Engineer: The target is a DNA-binding protein from Haematospirillum.

Target sequence: MTSFISRAELFTFLDHLGIKTTTREHAPVFTVEDGAECWADIPGVHCKNLFLRDAGRQNWLLVAPVQRRIDLKTLPDRIGSKRLSFGSADRLWATLGVRPGSVTPFALLNDRQEQSVRVVLDAWMMQQPLLNFHPLENTATTTIAASDLRRFLKSCGHVVSLAVLDPQAVNRVSAPACDTI

Starting binder: MKEEALKELRELIEMIILQYGGGYSLTEEEIEDIIEILKENDPDFAAFSPEEFLELFKEVIRELAKQ

Analyst: All structures and binding effects here are computed estimates that only experiments could confirm.

Engineer: Is it true that Y20F+G21P+Y24G in the binder would leave binding unaffected?

Analyst: No, binding is predicted to drop. F20 keeps target K48, L50 and F86 but loses I70. P21 meets target W39 and K48, giving up glycine's backbone hydrogen bond to V32, and G24 loses the tyrosine's contact with target E33. Proline may constrain this loop awkwardly, though no swap is isolated. The starting binder remains the working design.

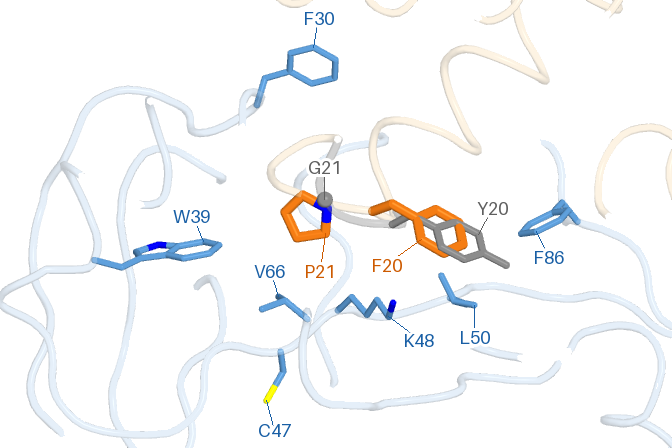
Y20F and G21P near target W39, K48, L50 and F86, with old side chains gray, new ones orange and target residues blue. Only one of the repeated predictions is pictured each time, with dashes for its possible hydrogen bonds; a bond that most other predictions lack is treated as absent in the text.

Engineer: Classify the effect of Y20G+D33E+I37M+N41E on binding as increased, decreased or unchanged.

Analyst: Sharply decreased, by prediction, and no reliable bound arrangement emerges. Y20, in helix 1, lies against target K48, L50, I70 and F86, so glycine probably leaves a cavity. The helix 2 swaps also put at risk D33's salt bridge to target R69 and N41's hydrogen bond to target R83.

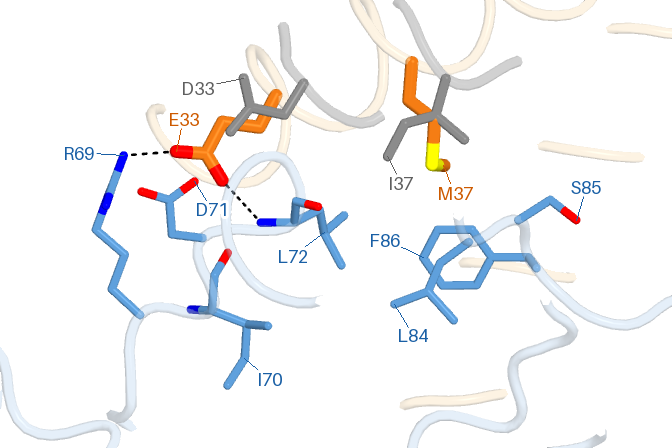
D33E and I37M beside target R69, D71, L72 and S85.

Engineer: Quick question: does L18M+E29Q+I37F+N41Q make the binder bind better?

Analyst: No, predicted binding stays about the same. M18 keeps leucine's contacts with target F30, P100 and G101, and Q29 settles against target R69. The larger F37 adds target L84 and F86 to L72 and S85, while Q41 loses the hydrogen bond to target R83. Gains and losses may cancel, and nothing is carried forward.

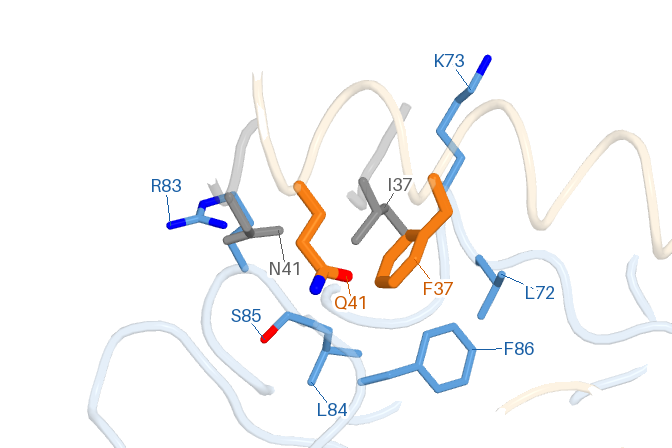
I37F and N41Q among target L72, R83, L84, S85 and F86.

Engineer: What does Q19L+Y24F+S25Q+D33A do to binding?

Analyst: It greatly weakens predicted binding. Binder Q19 hydrogen-bonds to the backbone of target F51 and touches L50 and V103; leucine has no polar tip and keeps only V103. A33 loses the salt bridge to target R69. F24 still meets target E33 and Q25 rests on target V32, so the lost polar links look the likelier cause.

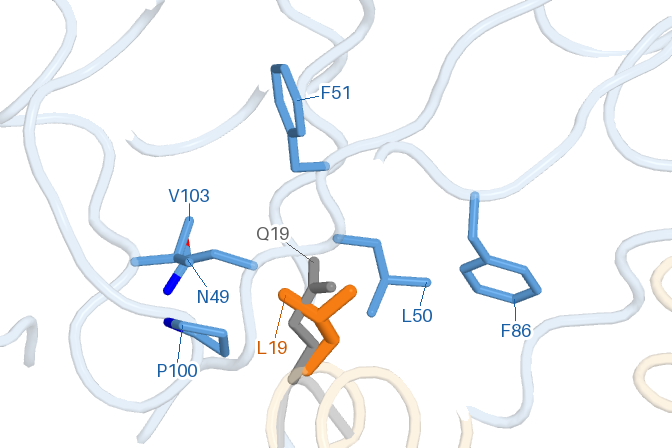
Q19L beside target L50, F51 and V103.

Engineer: Would you expect G22R+E30I+D33E+I34V to destabilise the complex?

Analyst: Yes, the model suggests it is destabilised. R22 reaches target W39, but the neighbouring G21 loses its bond to target V32. In helix 2, I30 cannot make glutamate's hydrogen bond to the backbone of target I70. Binder E33 keeps the R69 salt bridge and V34 still touches target F86, so I suspect the changes at 22 and 30 more.

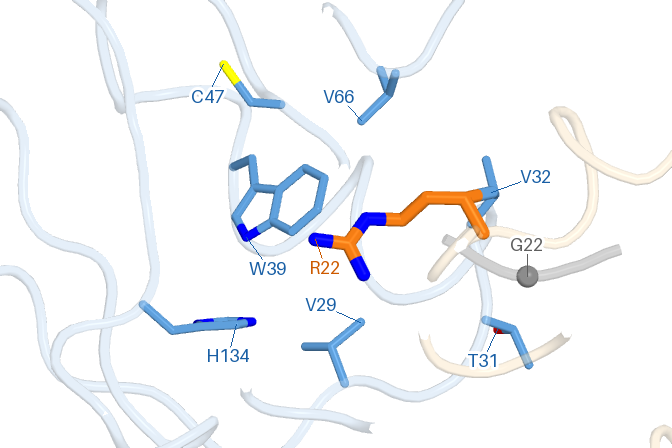
G22R near target T31, V32 and W39.

Engineer: How does Y20F+G21P+T27S alter the way the binder recognises the target?

Analyst: Predicted recognition worsens greatly. F20 loses target I70 and F86, while P21 trades the V32 backbone bond for contact with target W39, K48 and V66. Position 27 only grazes target R69 either way. Both variants pairing F20 with P21 fall behind, but they cannot tell us which residue is responsible.

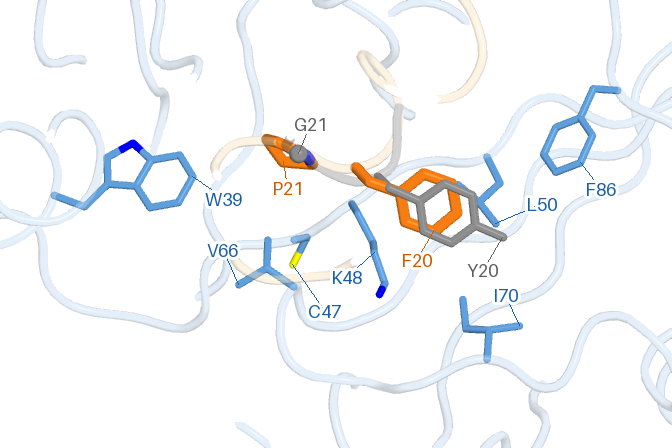
Y20F and G21P among target W39, K48, L50, V66, I70 and F86.

Engineer: Is it true that L12M+Y20F+T27S would leave binding unaffected?

Analyst: No, predicted binding rises, and this becomes the working design. M12 reaches target S88, whereas leucine only brushed F86 and G87. F20 leaves target K48 and sits among L50, I70, L72 and F86, a hydrophobic patch that plausibly suits a ring without a hydroxyl. Binder D33 and I34 also gain target L72, and S27 changes little. Since Y20F and T27S appear in the previous variant too, the difference lies in keeping G21, adding M12, or both.

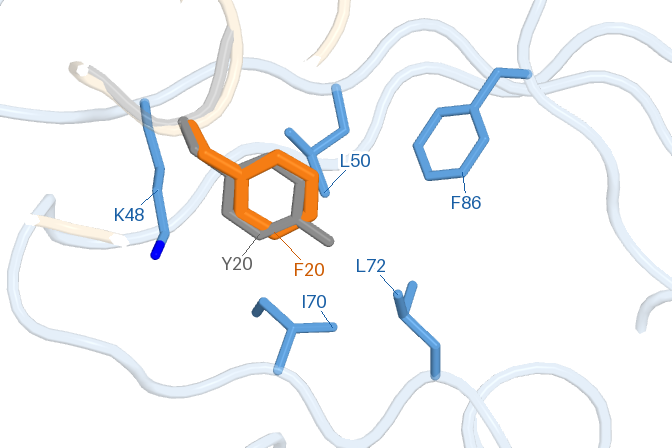
Y20F beside target K48, L50, I70, L72 and F86.

Engineer: Classify the effect of M12T+G21I+S27Q on binding.

Analyst: Essentially unchanged in the prediction, so the working design stays. T12 loses target S88 and binder F20 slips off I70 and L72, while Q27 leans on target R69. I21 exchanges the V32 backbone bond for target W39, K48 and V66. That bond therefore seems dispensable, and proline's trouble may be its rigidity.

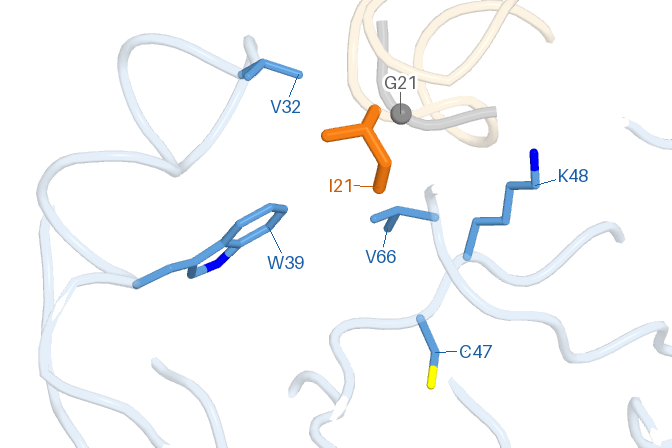
G21I near target V32, W39, K48 and V66.

Engineer: Does M15S+Y24G+S25G+E55Q make the binder bind better?

Analyst: Yes, predicted binding goes up, and all four swaps join the working design. S15 keeps only target P100, dropping methionine's contacts with G87, S88 and A89. G24 gives up target E33 for a backbone hydrogen bond to target R69, and G25 retains the one serine made there. Q55, in helix 3, has no lasting contact. Paired glycines may let the loop fit around R69, but binder F20 also loses target I70 and L72, so contacts explain the gain only partly.

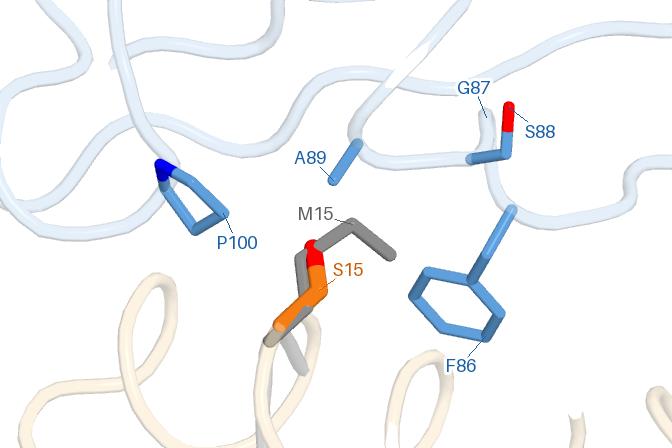
M15S beside target G87, S88, A89 and P100.

Engineer: What does S15N+L26W+D33Y+I37P do to binding?

Analyst: It severely weakens predicted binding, leaving no trustworthy placement. In the working design, I37 lies against target L72, S85 and F86, and D33 forms a salt bridge with target K73. Proline probably distorts helix 2, and tyrosine removes that charge. The added bulk at 15 and 26 may contribute.

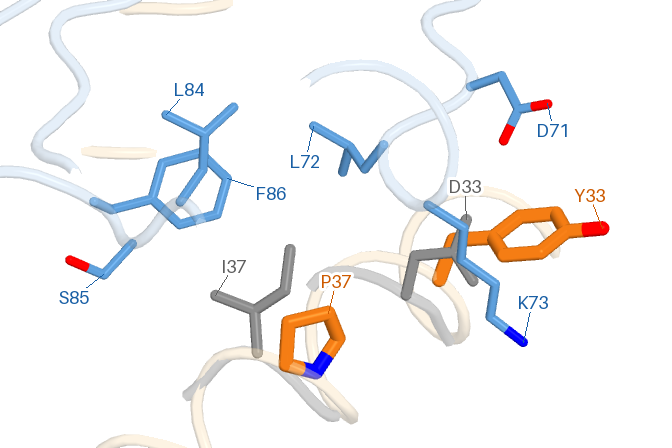
D33Y and I37P, laid onto the earlier design's pose, near target L72, K73, S85 and F86.

Engineer: Would you expect F20Q+G24A+E30P+I37P to destabilise the complex?

Analyst: Yes, the prediction is strong destabilisation. Q20 hydrogen-bonds to target K48 but loses L50, and A24 loses the backbone bond to target R69. P30 lets go of target R69 and I70, and P37 keeps only S85. Proline cannot donate a helical backbone hydrogen bond, so having two probably disrupts helix 2.

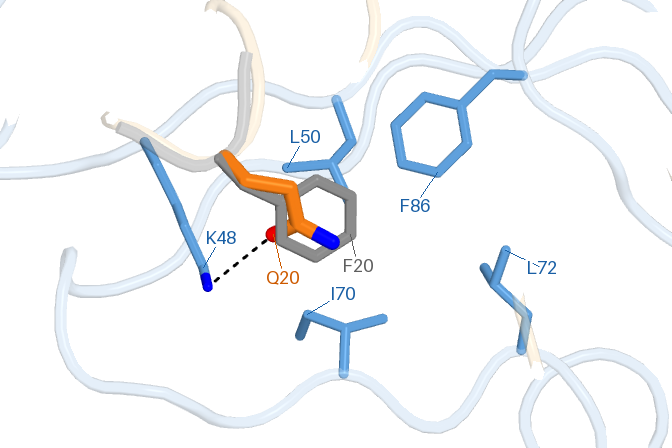
F20Q among target K48, L50, I70, L72 and F86.

Engineer: How does L26Y+E30K+D33E+E36F alter recognition?

Analyst: Modelled recognition becomes much worse. K30 still bonds to the backbone of target I70 but leaves R69, plausibly through charge repulsion. Binder E33 bonds to the backbone of target L72, loses the K73 salt bridge and stays near the like-charged D71. F36 touches target K73 without replacing that charge pairing, and Y26 finds no steady partner.

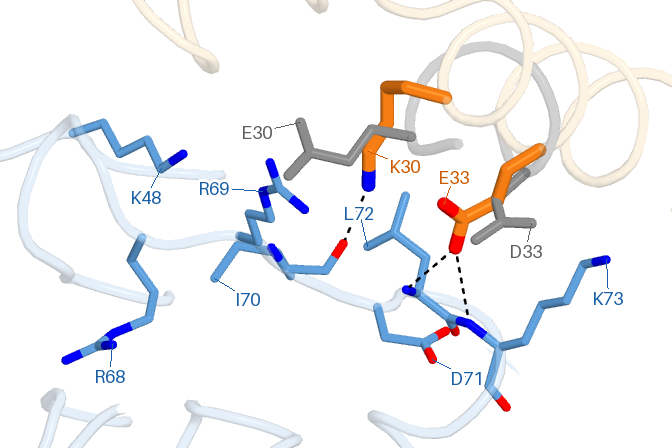
D33E and E30K beside target R69, I70, D71, L72 and K73.

Engineer: Is it true that I16A+L18A+Q19F+I37E would leave binding unaffected?

Analyst: No, predicted binding drops steeply, and the model cannot settle on a complex. The alanines shorten side chains that cover target F86, F30 and P100. F19 cannot make glutamine's hydrogen bond to target F51, and E37 brings charge toward the hydrophobic target L72 and F86. Any of these could be costly.

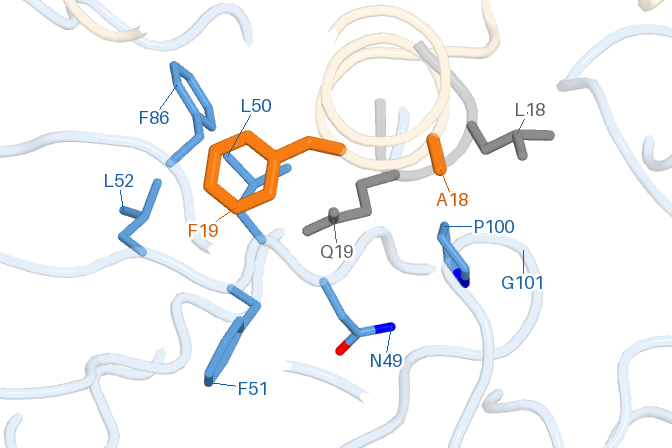
Q19F and L18A, laid onto the earlier design's pose, near target L50, F51, P100 and G101.

Engineer: Classify the effect of E29G+I37M+N41S on binding.

Analyst: About unchanged, by prediction, and the working design is kept. Position 29 has no stable contact before or after. M37 holds target L72, S85 and F86 and adds L84, while the short S41 loses asparagine's hydrogen bonds to target R83 and the L84 backbone. As with F37 and Q41, extra hydrophobic contact may offset lost polar bonds.

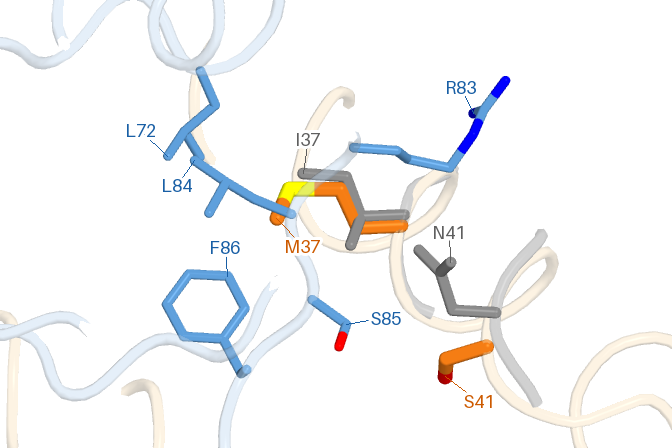
I37M and N41S among target L72, R83, L84, S85 and F86.

Engineer: Does S15N+L18P+Q19N+L64W make the binder bind better?

Analyst: No, it is predicted to bind far worse, with no dependable docked structure. Proline replaces the leucine against target F30 and P100 and probably disturbs helix 1. N19 may be too short to reach the target F51 backbone. N15 and W64 add bulk near target P100 and T31 respectively, with unknown effect.

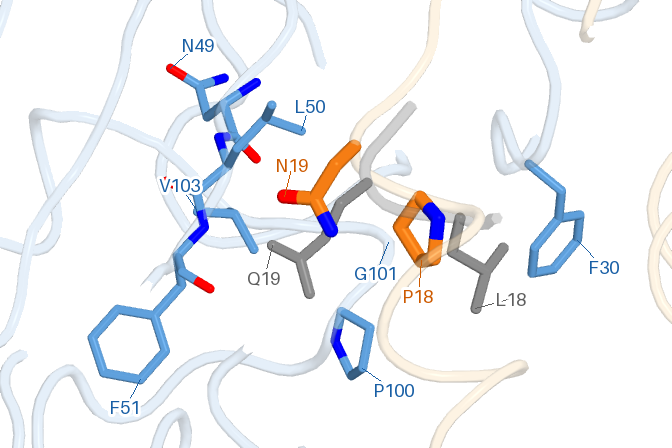
Q19N and L18P, laid onto the earlier design's pose, near target F30, F51, P100 and V103.

Engineer: What does L18Y+G25A+L26H do to binding?

Analyst: It weakens predicted binding a great deal. Y18 keeps target F30 and P100 and adds G101, and binder E29 gains a salt bridge to R69. However, A25 loses the backbone bond to target R69, and H26 has no regular contact. The loop may lose a favourable shape, though the contacts hardly explain so large a fall.

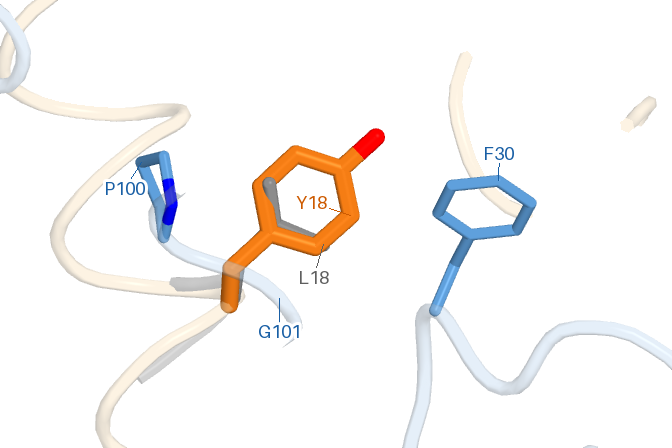
L18Y against target F30, P100 and G101.

Engineer: Would you expect Q19H+E30D+L64F to destabilise the complex?

Analyst: Yes, it is predicted to be much less stable. H19 preserves the bond to the target F51 backbone but shifts from P100 and V103 toward L50 and F51. The shorter D30 forms a salt bridge with target R69 yet misses the I70 backbone. F64 gains target F30 and T31, evidently without compensating. Exact reach seems to matter beyond polarity or charge.

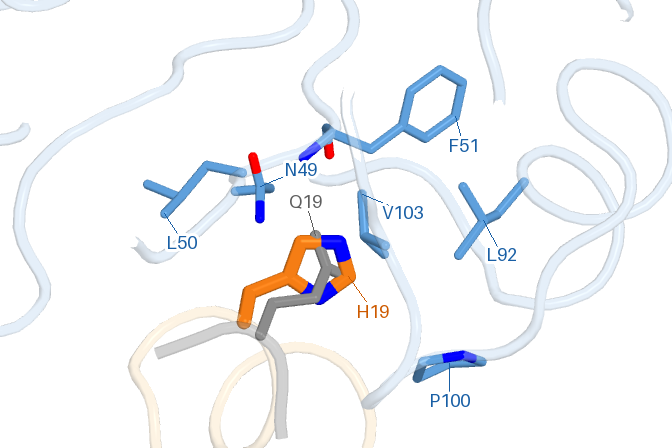
Q19H among target L50, F51, P100 and V103.

Engineer: How does Q19S+F20M+E30D+Q67R alter recognition?

Analyst: Predicted recognition worsens sharply. S19 touches only target L50, losing the F51 bond, and M20 exchanges target F86 for L72. D30 again pairs with target R69 while missing I70, and R67 meets target F30 as glutamine does. Losing both bonds to the target backbone is a plausible cause.

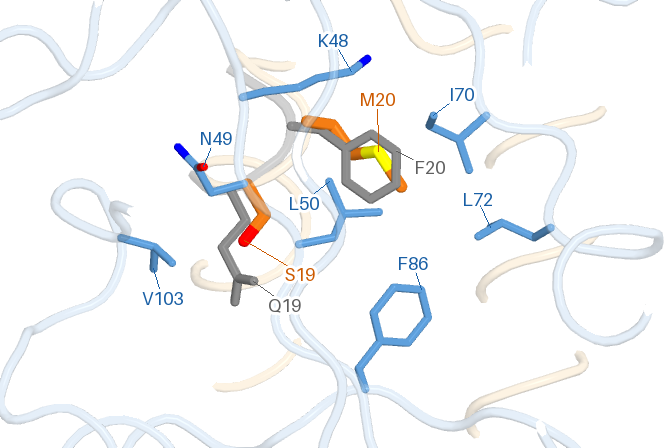
F20M and Q19S near target L50, L72, F86 and V103.

Engineer: Which design comes out best overall?

Analyst: The working design, carrying L12M+M15S+Y20F+Y24G+S25G+T27S+E55Q. It is predicted to bind better than the start, with a confidently modelled interface.

Final binder: MKEEALKELREMIESIILQFGGGGGLSEEEIEDIIEILKENDPDFAAFSPEEFLQLFKEVIRELAKQ

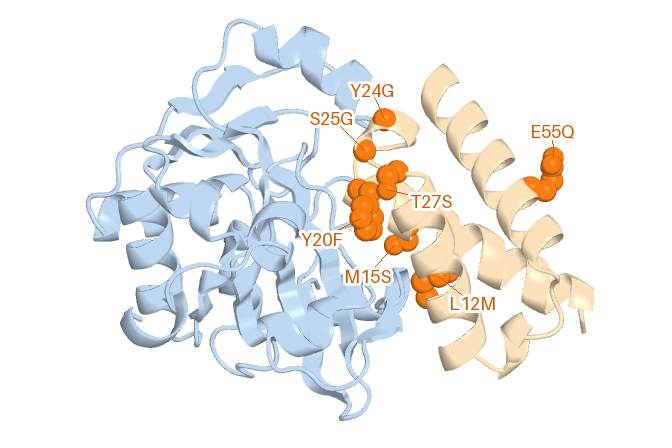
The whole final complex, with the target pale blue, the binder pale orange and side chains that differ from the start as orange spheres.

Engineer: What does this target want from a binder?

Analyst: The predictions favor hydrophobic cover over target L50, L72 and F86, supplied by binder I16, F20, I34 and I37, with L18 against target F30 and P100. Methionine appears tolerable at 18, and methionine or phenylalanine at 37. The best design also places M12 by target G87 and S88, and a small serine at 15.

They favor binder Q19 and E30 for bonds to the backbone of target F51 and I70; every variant changing either falls behind. The same holds for binder D33, which ends up paired with target K73. Glycines at 24 and 25 offer their backbone to target R69, while N41's bonds seem more negotiable.

They argue against proline in the binding helices or at 21, glycine or glutamine at 20, charge at 37, and a positive residue at 30. Because swaps always come in groups, these single-position preferences remain inferences.